The binder covered a patch of β-sheet and its neighboring loops and helices on the large subunit of exodeoxyribonuclease VII from Gammaproteobacteria. This surface combined aromatic and aliphatic side chains with small polar residues and several arginines.

Target sequence: MLPSQSPAIFTVSRLNQTVRLLLEHEMGQVWISGEISNFTQPASGHWYFTLKDDTAQVRCAMFRNSNRRVTFRPQHGQQVLVRANITLYEPRGDYQIIVESMQPAGEGLLQQKYEQLKAKLQTEGLFDLQYKKSLPSPAHCVGVITSKNRCCAT

The starting design was a helical minibinder of 68 residues: QTPEEREDLRLFGEAVRQLRAIAKNAKDPELRENAEDALQDAREAKSLDFKVTLAGFADILYQKILAQ

Here is the predicted structure of the unmutated complex.
């Protein structure tokens, strides 16, 4: 059966290229919170690892010129906050993350970074970025008057 | 060797060629240094999985040259 009047037909190569350009153009540099796994540091000093949460993972690298600024030693199982660029390896269609900065993610550090990001978004009026309507609401942390660590991490 | 493994090795070979070109020709010394370091990783890589990983990240360095 032939297509009718308005099919959009991609080759696999065009699809992957299109997605890569979309990721790079529309995402820009983002902040990602997650747990380090499969951490590898070859003799070159580049870092290769997986960043994961309960349901997802993505492969990352942090080149030596960037990782020299990291003041702690990353370890498997450690929660971190990274600033990164997102792209795609077109021949395989694999997500790839290039990490530009990394810091430990304790509840205090995440709260501080969350407040900084929130203030920046309000000042800049970047309403398109708010499609992630997982913006923190104090409603789930109604007990903030008690210093419960996990309550402030949403 | 499966067809998928042959293709992965071809991609790895192309990545090594790209890294050599970056190390030799990139105007940004940081890109040259990163490429030289990645060539070291490629030389020492033992598993196909790590070679594929290196190929993907070598492509990122190459794309930075293309973007200027």
């Amino acid at each position: 059966m032939l297509p009718s009047q308005s099919p959009a037909i991609f080759t696999v190569s065009r699809l992957n290229q299109t997605v890569r350009l979309l990721l790079e153009h529309e995402m820009g540099q983002v902040w990602i919170s997650g747990e380090i796994s499969n951490f590898t540091q070859p003799a070159s000093g580049h870092w290769y690892f997986t960043l994961k949460d309960d349901t997802a993972q993505v492969r990352c690298a942090m080149f030596r010129n960037s990782n020299r600024r990291v003041t702690f030693r990353p370890q498997h199982g450690q929660q971190v906050l990274v600033r990164a660029n997102i792209t795609l390896y077109e021949p395989r269609g694999d997500y790839q993350i290039i990490v530009e900065s990394m810091q430990p993610a304790g509840e205090g550090l995440l709260q501080q970074k969350y407040e900084q990001l929130k203030a920046k978004l309000q000042t800049e009026g970047l309403f398109d970025l708010q499609y992630k309507k997982s913006l923190p609401s104090p409603a789930h942390c109604v007990g903030v008057i008690t210093s419960k660590n996990r309550c402030c991490a949403t | 060797q499966t067809p998928e493994e042959r293709e992965d090795l071809r991609l790895f070979g192309e990545a090594v060629r790209q890294l050599r070109a970056i190390a030799k020709n990139a105007k940004d010394p940081e890109l040259r240094e990163n490429a030289e370091d990645a060539l070291q990783d490629a030389r020492e890589a033992k598993s196909l999985d790590f070679k594929v990983t290196l190929a993907g990240f070598a492509d990122i360095l190459y794309q930075k040259i293309l973007a200027q």

All structures and binding effects described here were computed, and none was measured. Binder helix 3 lay across the target's strands, helix 2 met the loop around Ser44 and reached Asn65, and helix 1 touched Pro91 and Arg92. Each variant was made from the current lead, the best design up to that point, and compared with it.

The first mutation, Ile60Tyr, replaced a helix 3 isoleucine that rested against the target's Thr87, Gln96 and Ile98. Its predicted effect on binding was favorable, and the variant became the current lead. Tyrosine kept the contact with Ile98 and exchanged the others for target Phe63. A partly polar side chain may have suited this position better than a purely aliphatic one.

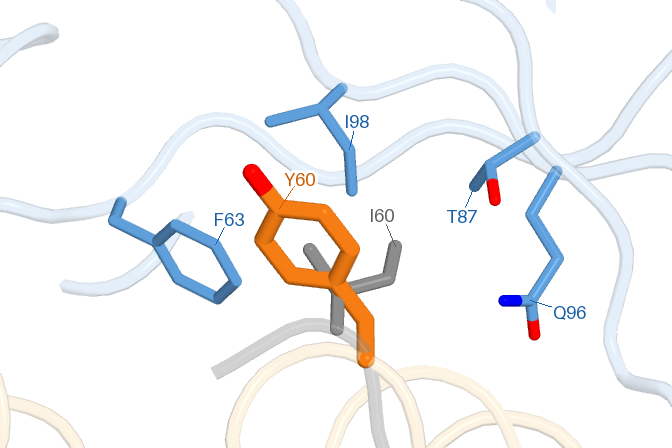
Ile60Tyr, with the old side chain in gray, the new one in orange, and target Phe63, Thr87, Gln96 and Ile98 in blue. Dashes in these pictures mark polar contacts in a single prediction; the text follows the consensus of the predictions, so the two can differ.

Leu11Glu placed an acid in helix 1, where leucine had touched the target's Pro91 and Arg92. Computed binding afterward was about the same, and the lead was unchanged. Glutamate formed a salt bridge with Arg92 and a hydrogen bond to target Tyr89, but it left Pro91, and binder Ala55 lost contact with Tyr89. The polar gains probably offset the lost packing.

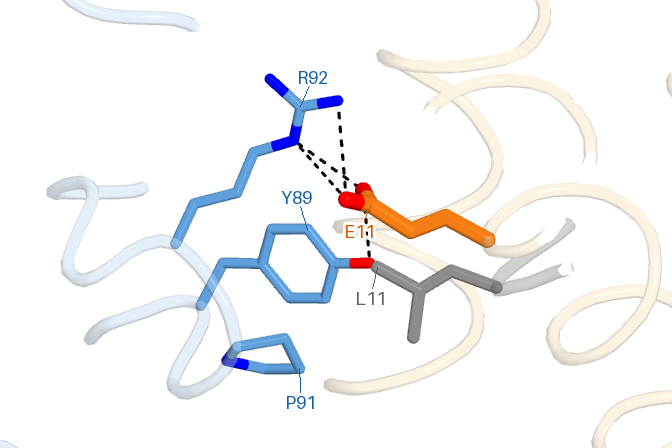
Leu11Glu beside target Tyr89, Pro91 and Arg92.

Leu11Ser and Val52Lys together altered that same leucine and a helix 3 valine, both of which lay against target Arg92. For this pair, predicted binding worsened, and neither was kept. Serine only grazed target Tyr89, while lysine brought a positive charge close to target Arg59 and Arg92. Lost packing and repulsion were both plausible causes, but their contributions could not be separated.

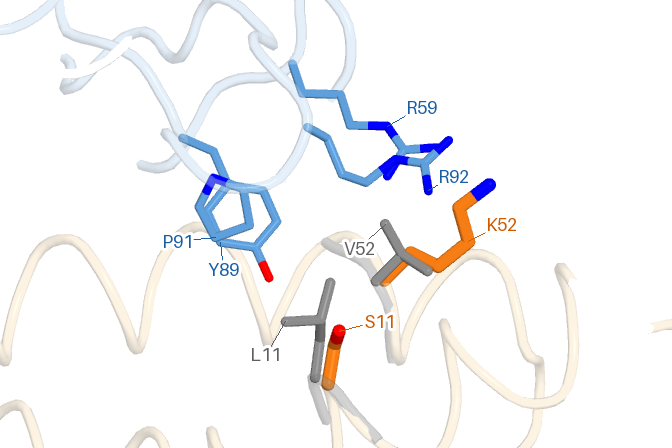
Leu11Ser and Val52Lys with target Arg59, Tyr89, Pro91 and Arg92.

Ala55Val enlarged a helix 3 residue that sat against the target's Tyr89. With this mutation, modelled binding got worse, so alanine stayed. Valine still touched Tyr89, but binder Leu11 parted from target Pro91, and binder Val52 from target Arg92. The branched side chain may have been too bulky to let its neighbors settle against the surface.

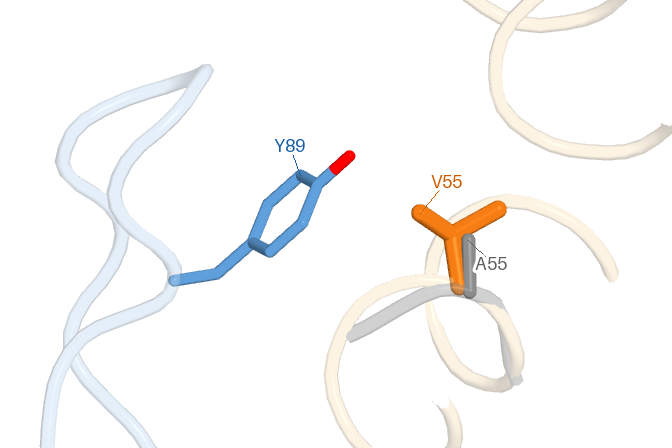
Ala55Val at target Tyr89, with the old binder laid onto the new pose.

Val52Asp put a negative charge in place of the valine touching target Arg92. The variant's predicted affinity seemed about equal to that of the current lead, and it was not adopted. Aspartate made salt bridges to target Arg59 and Arg92, while binder Ala55 lost contact with target Tyr89. Charged groups must shed water to pair, a cost that may have absorbed the benefit.

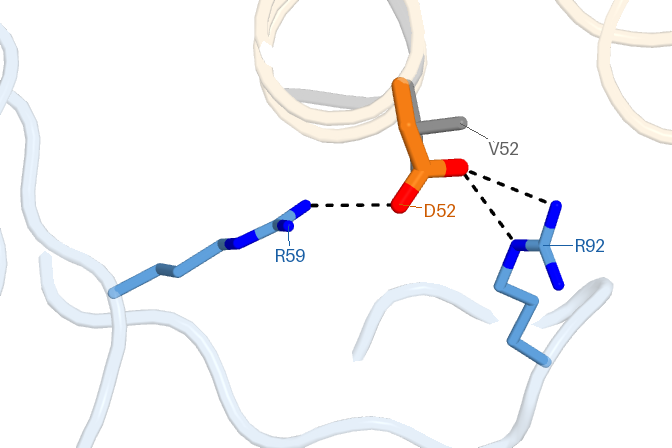
Val52Asp with target Arg59 and Arg92.

Phe50Tyr added a hydroxyl to a helix 3 ring that leaned on the target's Thr40 and Tyr48. Calculations indicated that it was roughly neutral toward complex formation, and phenylalanine was retained. Tyrosine kept both partners, which suggested that the shared ring did the work and the hydroxyl added little.

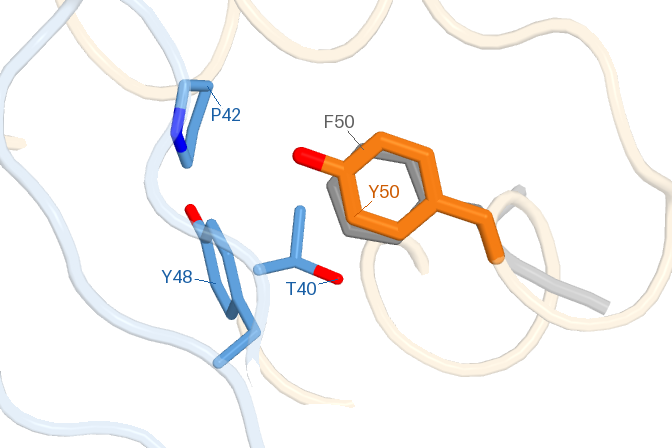
Phe50Tyr near target Thr40, Pro42 and Tyr48.

Asp41Ser shortened a helix 2 residue that nestled against the target's Pro42 and Tyr48 and hydrogen-bonded to Ser44 and Tyr48. The computed effect on binding was detrimental, and the variant was set aside. Serine retained only the Pro42 contact. A carboxylate can accept hydrogen bonds from two hydroxyls at once, and serine was probably too short to link them.

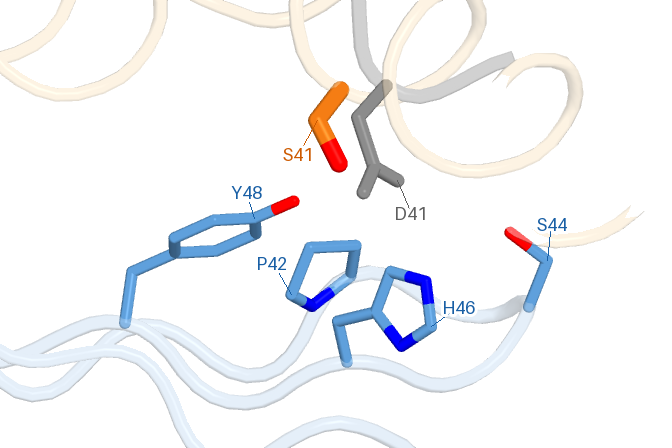
Asp41Ser with target Pro42, Ser44, His46 and Tyr48.

Asp41Leu exchanged the same hydrogen-bonding aspartate for a nonpolar residue of similar shape. Predicted binding was far weaker, and the lead kept aspartate. The complex could not be modelled reliably, so no contacts could be assigned to leucine. It may have covered the hydroxyls of target Ser44 and Tyr48 while offering them no partner.

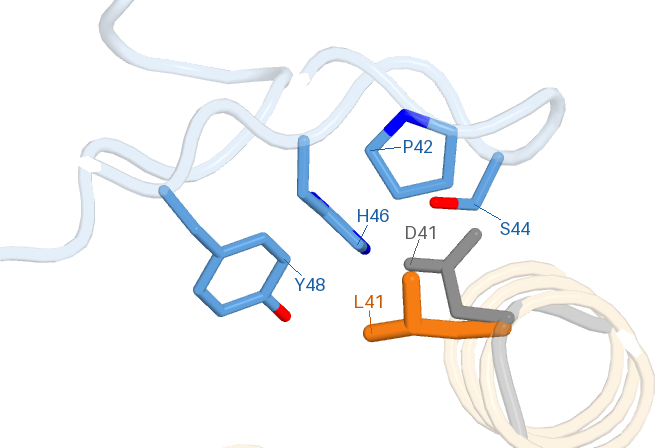
Asp41Leu with target Pro42, Ser44, His46 and Tyr48.

Phe50His introduced a smaller, more polar ring where phenylalanine met target Thr40 and Tyr48. Here the consequence was a decline in predicted binding, and the mutation was dropped. Histidine lost Tyr48 and only brushed Thr40. Since tyrosine had been tolerated, the position appeared to need a larger, more hydrophobic ring than histidine supplied.

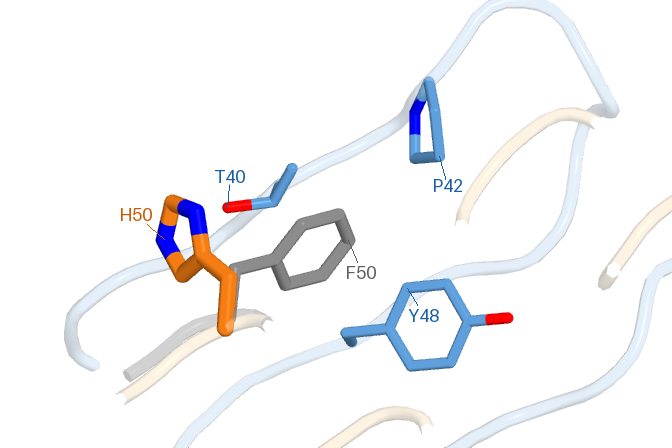
Phe50His near target Thr40, Pro42 and Tyr48.

Thr53Glu changed a helix 3 threonine that touched the target's Tyr48 and hydrogen-bonded to Arg59. Binding to the target got worse in the model, so threonine remained. Glutamate kept Tyr48 and formed a salt bridge with Arg59, but binder Phe50 lost target Thr40 and binder Phe57 lost target Gln96. Accommodating the longer side chain apparently cost more than the ion pair returned.

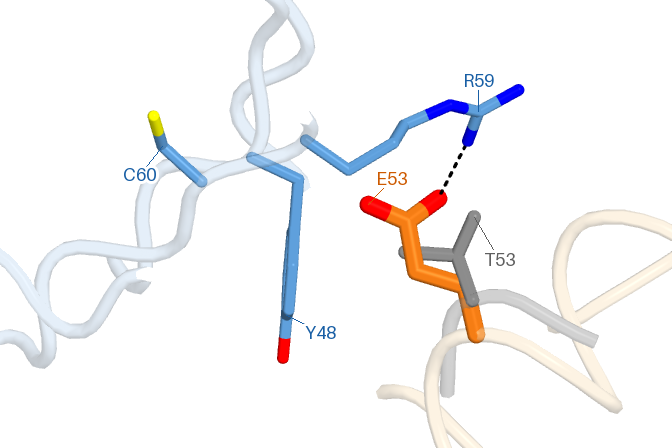
Thr53Glu with target Tyr48, Arg59 and Cys60.

Phe57Ile removed a helix 3 ring that spanned the target's Tyr48, Cys60, Ala61, Gln96 and Ile98. The variant's computed affinity appeared much the same as that of the current lead, which stood. Isoleucine touched Tyr48 and Phe63 of the target, and binder Tyr60 gained target Thr87, while binder Asn34 and Phe50 lost some packing. The contacts did not explain why such losses were tolerated.

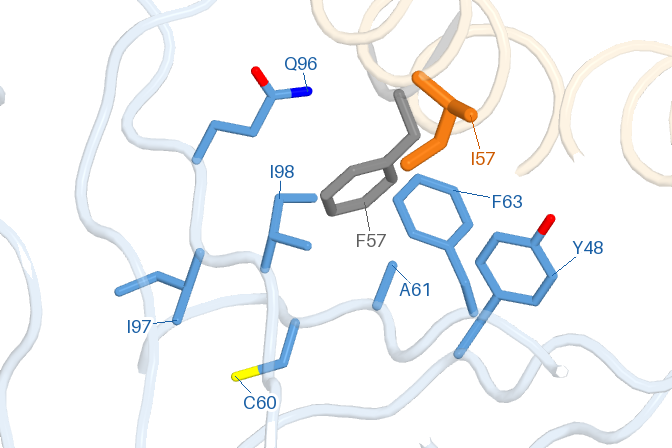
Phe57Ile among target Tyr48, Cys60, Ala61, Phe63, Gln96 and Ile98.

Asp37Gly removed a helix 2 side chain that lay against the target's Ser44 and His46 and formed a salt bridge with Arg64. Calculations indicated that it favored complex formation, and it joined Ile60Tyr in the current lead. Glycine made only faint contact with Ser44 and His46, so no new interaction accounted for the gain. Perhaps aspartate had crowded the loop or been costly to strip of water.

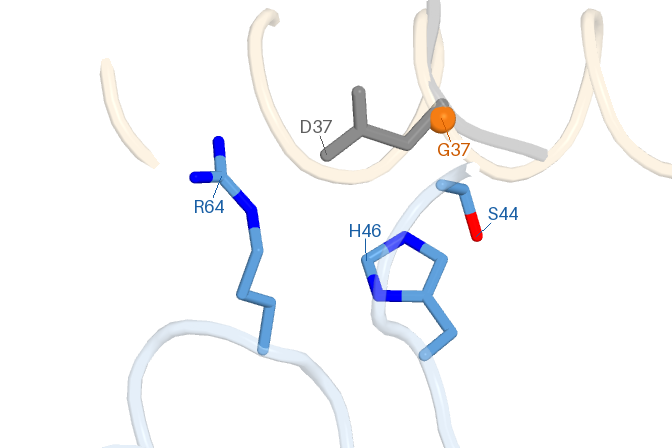
Asp37Gly beside target Ser44, His46 and Arg64.

Asp41Leu was then made in this new lead, where aspartate still touched target Pro42 and bonded to Ser44 and Tyr48. Its predicted effect on binding was strongly detrimental, and it was rejected. Once again no dependable arrangement of the complex emerged. Any room created by binder Gly37, one helical turn away, evidently could not make up for the missing carboxylate.

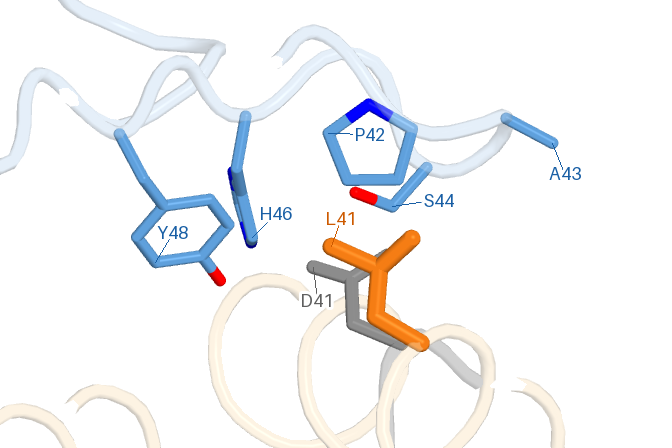
Asp41Leu laid onto the earlier design's pose, with target Pro42, Ala43, Ser44, His46 and Tyr48.

Asp49Asn neutralized a helix 3 residue that formed a salt bridge with the target's Arg59. Expected binding was essentially unchanged, and the lead stayed as it was. Asparagine scarcely reached Arg59, while binder Thr53 gained packing against that arginine and binder Glu33 lost a salt bridge to target Arg68. These ion pairs probably contributed little net stability.

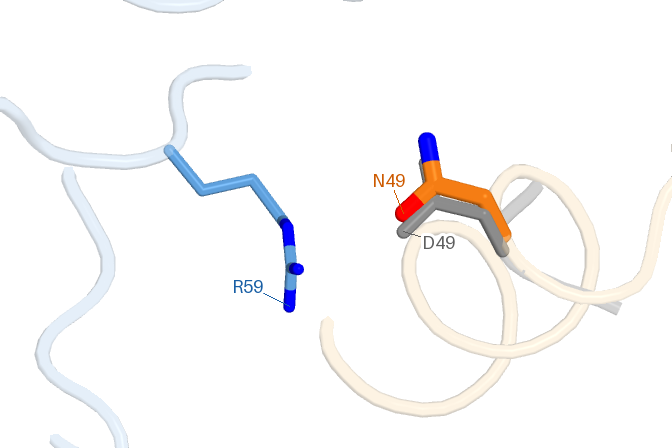
Asp49Asn with target Arg59.

Asp41Ile and Leu61Val were combined, replacing the aspartate bonded to target Ser44 and Tyr48 and a helix 3 leucine resting on target Phe63. For these mutations, predicted binding worsened greatly, and both were discarded. The binder's placement was too uncertain to yield contacts. The other position 41 variants made loss of aspartate the likely cause, although Leu61Val was never examined alone.

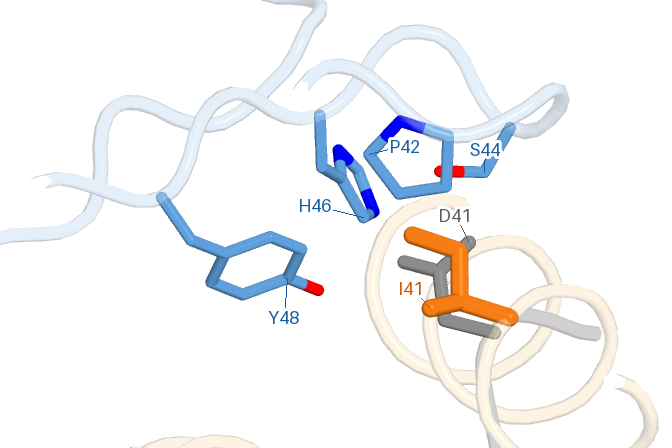
Asp41Ile laid onto the earlier design's pose, with target Pro42, Ser44, His46 and Tyr48.

Tyr60Thr shrank the residue that touched the target's Phe63 and Ile98. Modelled binding stayed about where it was, and tyrosine was kept. Threonine held on to Ile98 and hydrogen-bonded to target Gln96, which may have compensated for leaving Phe63. An aromatic ring thus seemed unnecessary here, and both residues differed from the original isoleucine in carrying a hydroxyl.

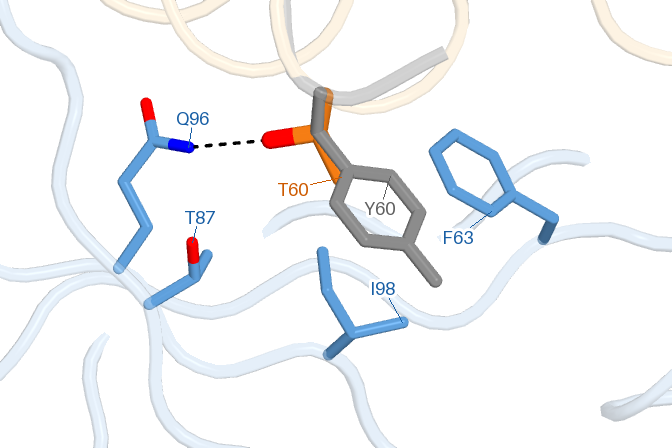
Tyr60Thr with target Phe63, Thr87, Gln96 and Ile98.

Glu30Met replaced a helix 2 glutamate that lay along the target's Asn65 and hydrogen-bonded to it. Predicted affinity seemed level with that of the current lead, so the mutation was not carried forward. Methionine preserved the packing without the hydrogen bond, and binder Gln40 gained contact with target Ala43. That bond was apparently dispensable, or else balanced by the added contact.

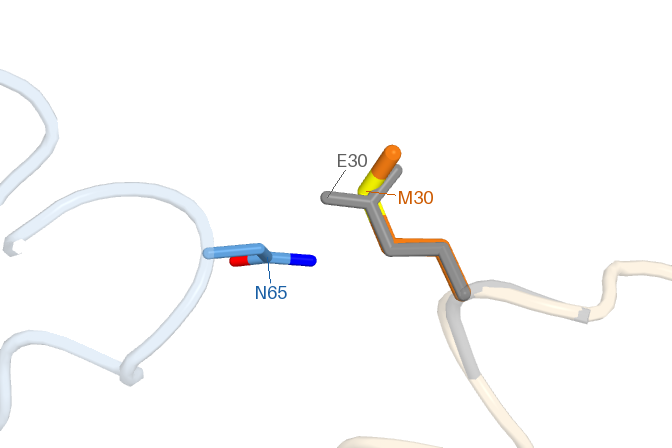
Glu30Met beside target Asn65.

Ile22Ala and Ala23Val altered adjacent helix 1 residues, neither of which had a lasting contact with the target. Calculations indicated that the pair favored complex formation, and both entered the lead. The new residues also stayed clear of the target. Elsewhere, binder Glu33 exchanged salt bridges with target Arg64 and Arg68 for a hydrogen bond to Asn65, the bond between binder Glu30 and Asn65 became a backbone one, and binder Thr53 gained packing on target Arg59. Repacking within the binder may have shifted its helices, but neither mutation could be credited alone.

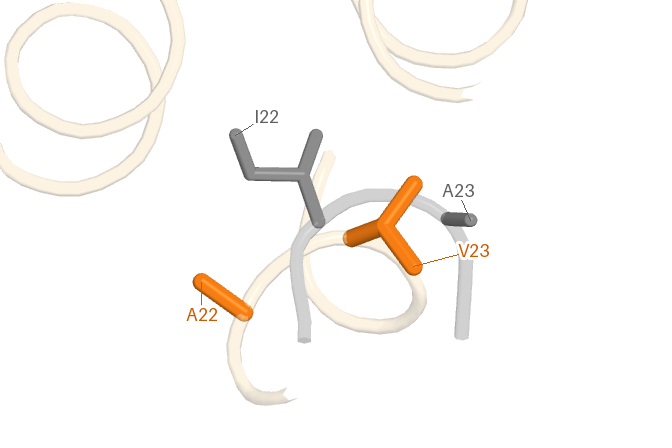
Ile22Ala and Ala23Val, with no target residue close enough to be drawn.

The best design overall carried Ile22Ala, Ala23Val, Asp37Gly and Ile60Tyr. It was predicted to bind far better than the starting design, and its interface was modelled with confidence.

Final sequence: QTPEEREDLRLFGEAVRQLRAAVKNAKDPELRENAEGALQDAREAKSLDFKVTLAGFADYLYQKILAQ

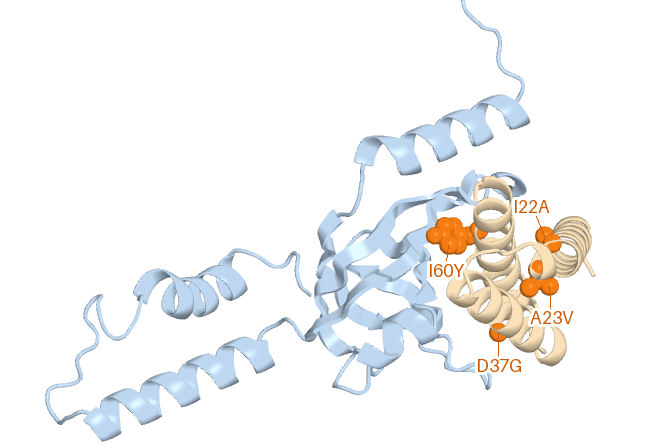
The final complex, with the target in pale blue, the binder in pale orange, and side chains that differ from the start as orange spheres.

Above all, the predictions favored aspartate at binder position 41, hydrogen-bonded to the target's Ser44 and Tyr48. Serine there was harmful, and every variant with an aliphatic replacement fared far worse than its lead. Around target Tyr48, they also favored phenylalanine or tyrosine over histidine at binder position 50, and threonine over glutamate at 53. Position 57 accepted either phenylalanine or isoleucine against the sheet, and position 60 did well with tyrosine or threonine. Small residues were preferred at two sites, glycine at 37 beside the target's Ser44 loop and alanine at 55 against its Tyr89. Away from the interface, Ala22 and Val23 were favored as a pair.

Despite the target's arginines, added salt bridges brought no predicted gain, and those made by binder positions 37 and 49 were expendable. Lysine at 52 combined with serine at 11 was unfavorable. The modelled surface thus rewarded a binder that satisfied the hydroxyls of Ser44 and Tyr48, kept hydrophobic packing along helix 3, and avoided extra bulk where the two proteins approached closely.